Researcher: The target is an archaeal Pcc1-like subunit of the KEOPS complex: MIYGEFEIELGEHSGIIYNSLIPELRNIPSQKSNIYLALDGGTVKIRAEAEDIVSLRAALNTWLRFIKIAYDMVVIK

The starting nanobody, numbered sequentially along its chain, is: QVQLVESGGGLVQPGGSLRLSCAASGIDFEFSLVGWYRQAPGKQRELVARSVSGDHTTYADSVKGRFTISRDNDKSTVYLQMNSLKPEDTAVYYCNIALLKNGGEEDNESWGQGTQVTVSS

Structure prediction before any mutation:
């Protein structure tokens, strides 16, 4: 298994964005990758574990996209 | 492999205060929901407080304004500050940690052995 993680400082919006990610987390089976979610202050963190670098990149990009969608709905839209 | 070490329970008079601590090991604490539950004799276990972060917490109505949950990710420790204690707060208090991971949640949950809190005049 290989690991990757990222964190995004979202300030006062972190709680709302974090809450929007919980349903996505519960809907994704753990067959090909493990996804972990954390909130610490104003920071949202994602950790992904995958078998290879291609799967890891796909997982990280998917979760960045989820965060971008949530951010756009709360902050920009 | 997950270990939860609870401390801080005891006997206090009504109106007193106690601070419970739960130190965790063998789990990714920062990626976990943490909380306190309690069970009085003959009653079902009930949620007392739950924390995702310092400003994202949930409390049972019966303890709001009196109890404060906090967490320290660097120390892998969750706390419960209990003020203005009442006889009805008498219970065994359990630390609970659940890893926030895709898939089934029930396989990612751990409980402490419990610490007794007794409030009597």
């Amino acid at each position: 298994m290989i690991y990757g993680e990222f964190e995004i400082e979202l300030g006062e919006h972190s709680g709302i964005i974090y809450n929007s990610l919980i349903p996505e987390l519960r809907n994704i089976p753990s067959q090909k990758s493990n996804i972990y979610l954390a909130l610490d202050g104003g920071t949202v963190k994602i950790r992904a574990e995958a078998e290879d670098i291609v799967s890891l990149r796909a997982a990280l990009n998917t979760w960045l996209r989820f965060i971008k969608i949530a951010y756009d709905m709360v902050v920009i839209k | 492999q997950v270990q939860l070490v609870e401390s801080g329970g005891g006997l206090v008079q009504p109106g007193g205060s106690l601070r419970l601590s739960c130190a965790a090991s063998g789990i990714d604490f920062e990626f976990s929901l943490v909380g306190w539950y309690r069970q009085a004799p003959g009653k079902q276990r009930e949620l007392v407080a739950r924390s995702v972060s310092g400003d994202h917490t949930t409390y049972a109505d019966s303890v709001k304004g009196r109890f404060t949950i906090s967490r320290d990710n660097d120390k892998s420790t969750v706390y419960l500050q209990m003020n203005s204690l009442k006889p009805e707060d008498t219970a065994v208090y359990y630390c609970n940690i659940a890893l926030l991971k895709n898939g089934g949640e029930e396989d990612n949950e751990s409980w402490g052995q419990g610490t007794q809190v007794t409030v009597s005049s």

Modeller: Every structure and outcome here is predicted, and none rests on measurement.

Researcher: The nanobody's K101, in CDR3, hydrogen-bonds to target N34 and lies against N34 and Y36. True or false: K to E at position 101 boosts predicted affinity.

Modeller: False; predicted affinity falls sharply. No reliable binding pose emerges, so I can only infer that lysine's reach or positive charge matters.

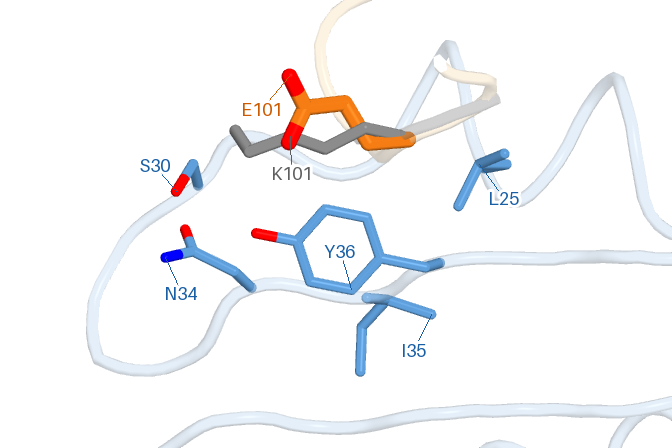
K to E at 101 near target N34 and Y36, with the old side chain gray, the new orange and target residues blue. Throughout, dashed lines are the polar contacts of just the one model drawn; the text counts only contacts that most of the models share.

Researcher: F31, in CDR1, rests on target Y36, L37, A38, K45 and R47. Classify F to V at position 31: enhancing, neutral or detrimental?

Modeller: Strongly detrimental to modelled binding, again without a convincing pose. Valine is probably too small to cover that stretch of strand surface.

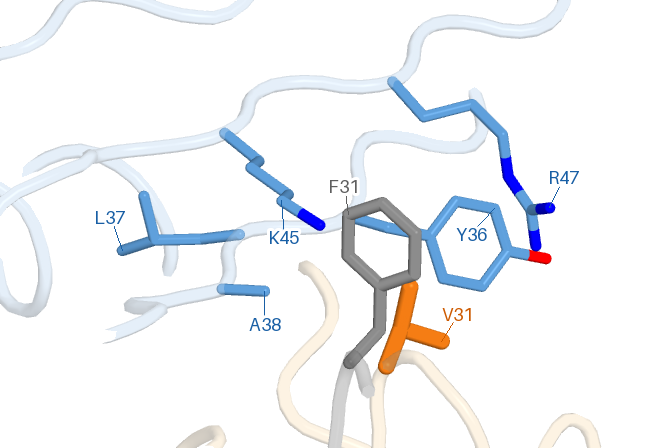
F to V at 31, with target Y36, A38, K45 and R47.

Researcher: D55, in CDR2, grazes target G41. Is D to G at position 55 an upgrade or a downgrade?

Modeller: A predicted downgrade. Glycine only brushes target Y18 and N19. Binder V52 and H56 leave target L39, and binder L100 loses its backbone hydrogen bond to target L37, despite some new packing elsewhere. A more flexible loop may let the pose slip.

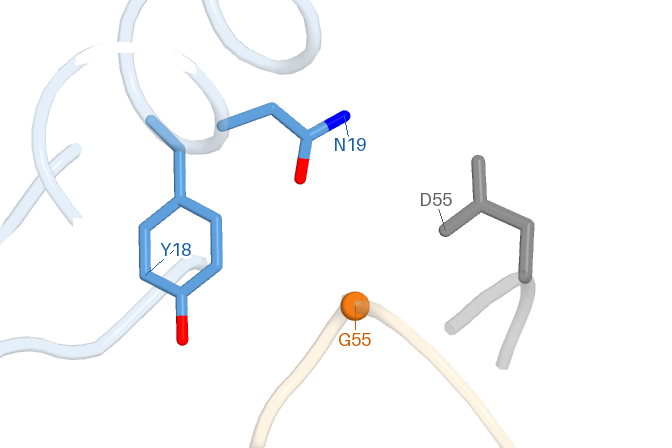
D to G at 55 near target Y18 and N19, with the old binder laid onto the new pose.

Researcher: L100, in CDR3, touches target Y18 and makes that backbone bond. Is L to V at position 100 harmful or helpful?

Modeller: Helpful, by prediction, and this mutant becomes the incumbent. Valine gives up Y18 but keeps the bond, while binder H56 reaches target G15 and binder N102 bonds to target I28's backbone. A compact, beta-branched residue plausibly suits pairing with the target strand.

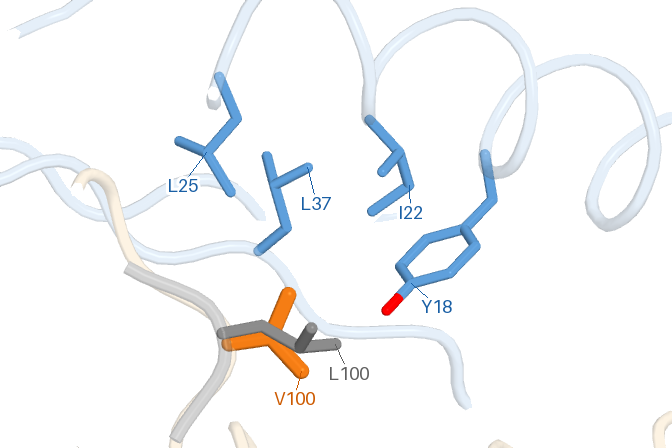
L to V at 100, with target Y18, I22, L25 and L37.

Researcher: Neighbouring L99 leans on target Y36. Tell me if L to E at position 99 compromises binding.

Modeller: Yes, predicted binding is compromised. Glutamate hardly reaches Y36, and extra packing elsewhere doesn't compensate. A carboxylate is probably a poor partner for the ring's face.

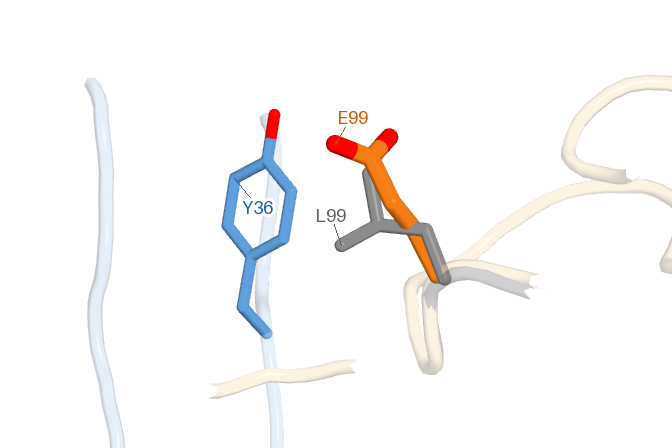
L to E at 99, with target Y36.

Researcher: True or false: L to N at position 99, replacing the same leucine against Y36, raises affinity.

Modeller: False; computed affinity drops steeply. Asparagine still touches Y36, so contacts don't explain the loss. Leucine's hydrophobic character may be what counts.

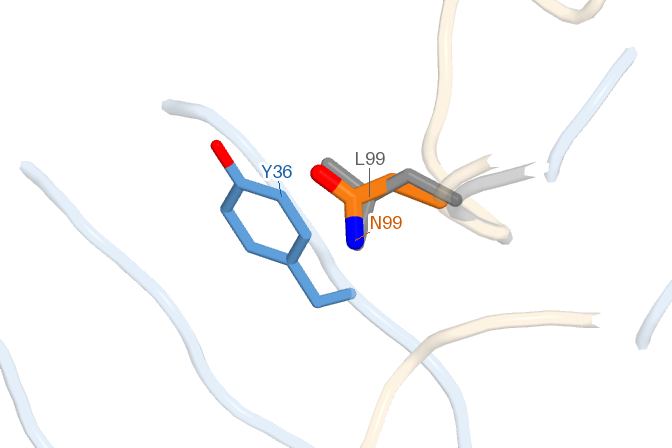
L to N at 99, with target Y36.

Researcher: Back to K101, which engages target N34 and Y36. How would you classify K to Y at position 101?

Modeller: Detrimental in the prediction. Tyrosine keeps Y36 but loses N34, and binder N102 loses contacts with target I28 and P29. The N34 hydrogen bond may help position the loop.

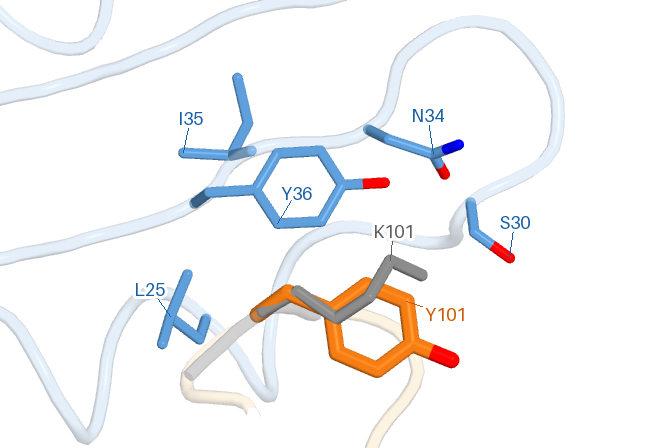
K to Y at 101, with target N34, I35 and Y36.

Researcher: And F to Y at position 31, where the ring spans target Y36 to A38, K45 and R47: upgrade or downgrade?

Modeller: Neither; a predicted sideways move, so phenylalanine stays. Tyrosine retains those contacts and adds a hydrogen bond to target E5. The ring seems to do the work, with the new bond perhaps just repaying lost hydration.

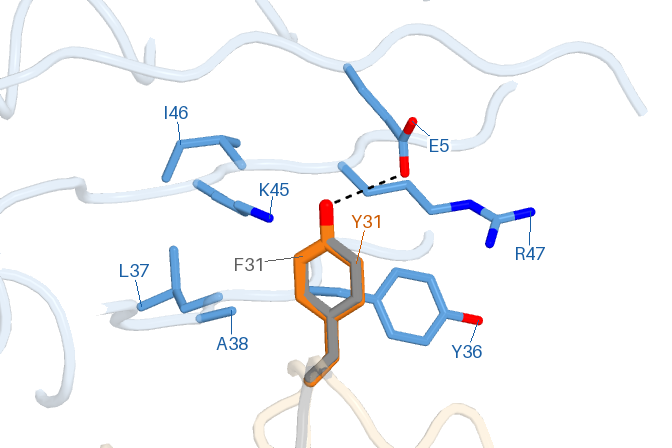
F to Y at 31, with target E5, Y36, K45 and R47.

Researcher: Is L to F at position 99, the leucine beside target Y36, harmful or helpful?

Modeller: Very harmful to the modelled complex. Phenylalanine finds no stable contact, and CDR2 loses some packing on target L39 and G15. Hydrophobicity alone appears insufficient; leucine's shape probably matters too.

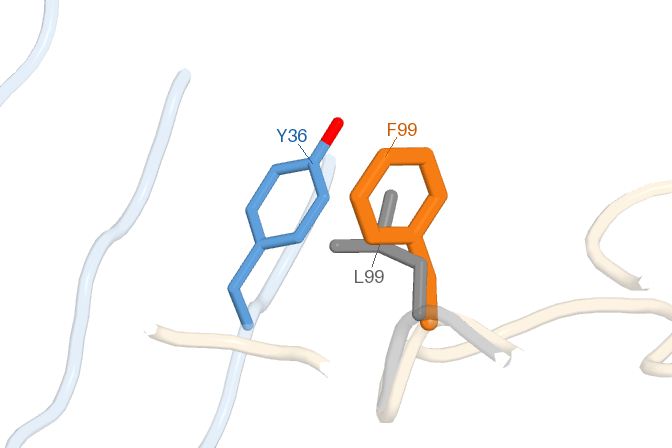
L to F at 99, with target Y36.

Researcher: Tell me if K to Q at position 101, replacing the lysine bonded to target N34, compromises binding.

Modeller: Yes, binding is expected to weaken. Like tyrosine, glutamine holds Y36 but loses N34. Both neutral replacements cost less than glutamate did, suggesting that charge matters alongside that bond.

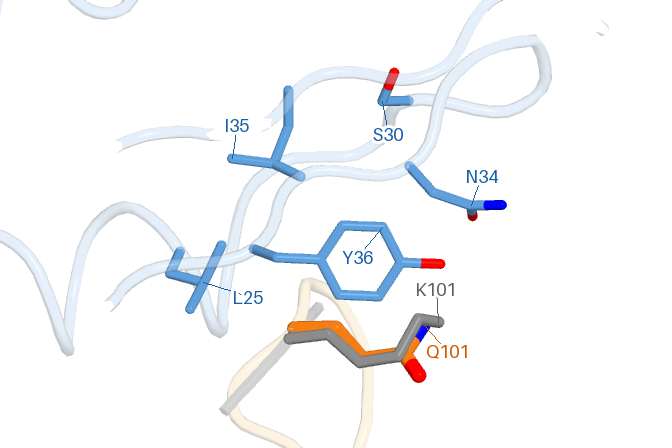
K to Q at 101, with target N34, I35 and Y36.

Researcher: D28, in CDR1, forms a salt bridge with target R47. True or false: D to S at position 28 improves affinity.

Modeller: False; predicted affinity stays level, and aspartate is retained. Serine makes no lasting contact, so the bridge looks dispensable, perhaps because water competes for both charges.

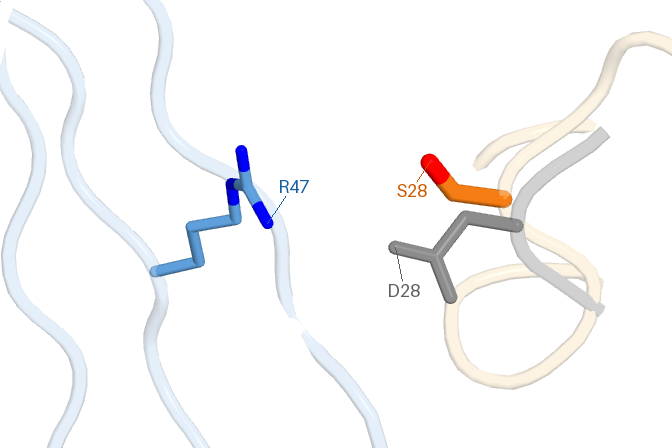
D to S at 28, with target R47.

Researcher: N102, in CDR3, touches target L25, I28 and N34 and hydrogen-bonds to the backbone of I28, P29, S33 and I35. Classify N to Q at position 102.

Modeller: Detrimental, as modelled. Glutamine keeps bonds to I28 and I35 but loses P29 and S33, and binder K101 loses its N34 bond. One extra carbon probably pushes the amide out of register.

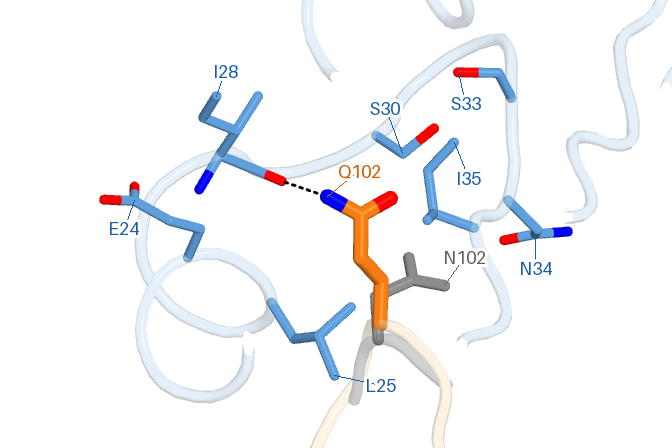
N to Q at 102, with target L25, I28, S33 and I35.

Researcher: Is N to D at position 102, within that same backbone network, an upgrade or a downgrade?

Modeller: A large predicted downgrade. Aspartate still bonds to target I35, but not I28, P29 or S33, and binder K101's bond goes again. A new backbone bond from binder G103 to target L25 doesn't rescue it. Aspartate's side chain cannot donate hydrogen bonds, which backbone carbonyls here likely require.

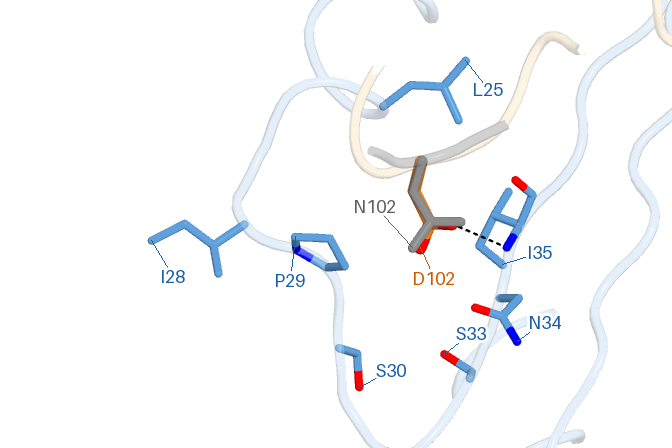
N to D at 102, with target I28, P29, S33 and I35.

Researcher: F29, in CDR1, has no persistent target contact. Is F to L at position 29 harmful or helpful?

Modeller: Predicted to be helpful, and it joins V100 in the incumbent. Leucine also stays off the target, and binder S53 loses contact with target L39, so contacts don't explain the gain. CDR1 may simply settle better.

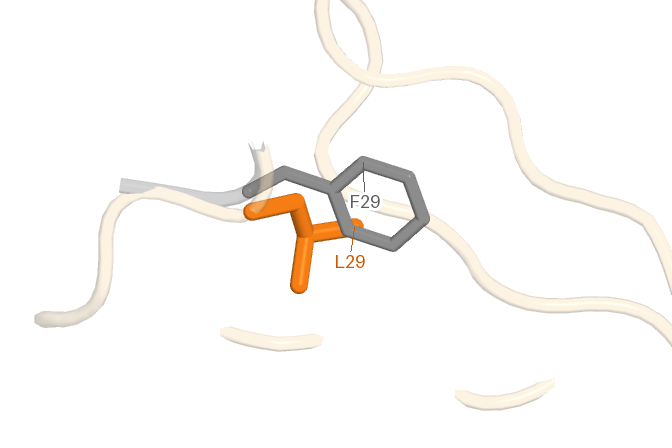
F to L at 29, with no target residue near enough to draw.

Researcher: E105, in CDR3, forms a salt bridge with target R26. Tell me if E to L at position 105 compromises binding.

Modeller: No, predicted binding is intact, though no better, so glutamate stays. Leucine has no regular partner. Binder H56 trades target G15 for a bond to G41's backbone, and binder G103 bonds to target L25. Either the bridge contributes little or these offset its loss.

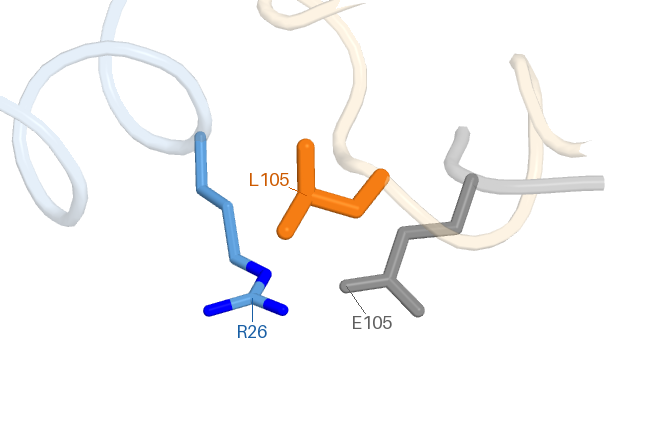
E to L at 105, with target R26.

Researcher: V100 packs against target L37 and bonds to its backbone. True or false: V to Y at position 100 boosts affinity.

Modeller: False; predicted affinity plunges, and no trustworthy pose remains. Since valine also beat leucine, space here is probably tight.

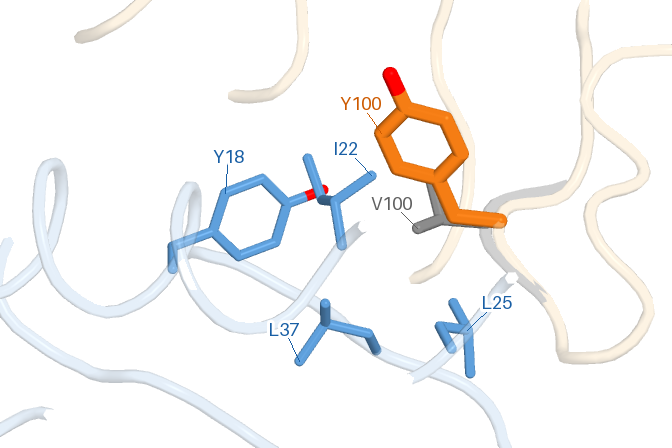
V to Y at 100, with target Y18, I22, L25 and L37.

Researcher: Which design is best overall?

Modeller: The one with L to V at position 100 and F to L at position 29. It is predicted to bind far better than the start, with moderate confidence in its interface: QVQLVESGGGLVQPGGSLRLSCAASGIDLEFSLVGWYRQAPGKQRELVARSVSGDHTTYADSVKGRFTISRDNDKSTVYLQMNSLKPEDTAVYYCNIALVKNGGEEDNESWGQGTQVTVSS

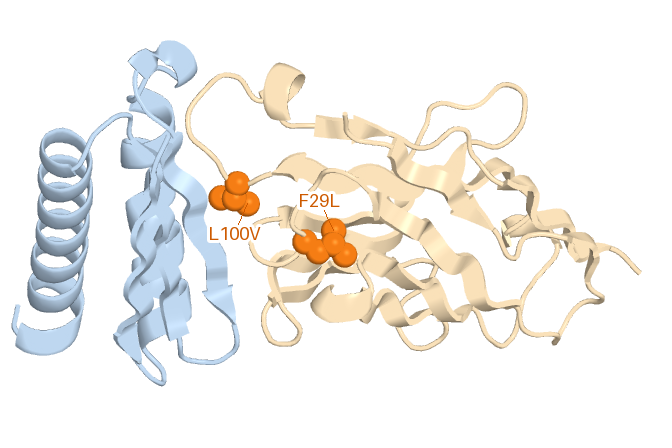
The final complex, with the target pale blue, the binder pale orange and the changed side chains as orange spheres.

Researcher: What does this target want from a binder?

Modeller: The predictions favor a CDR3 laid along target strand N34 to L37: leucine at 99 against Y36, compact valine at 100 pairing with L37, lysine at 101 reaching N34, and asparagine at 102 bonding to the target's backbone. They also favor an aromatic ring at binder 31, leucine over phenylalanine at 29, and CDR2 resting on target L39. The salt bridges from binder 28 and 105 each look optional. The changes predicted to hurt, and best avoided, are polar or aromatic residues at 99, bulk at 100, losing lysine at 101, a longer or acidic side chain at 102, a small one at 31, and glycine at 55.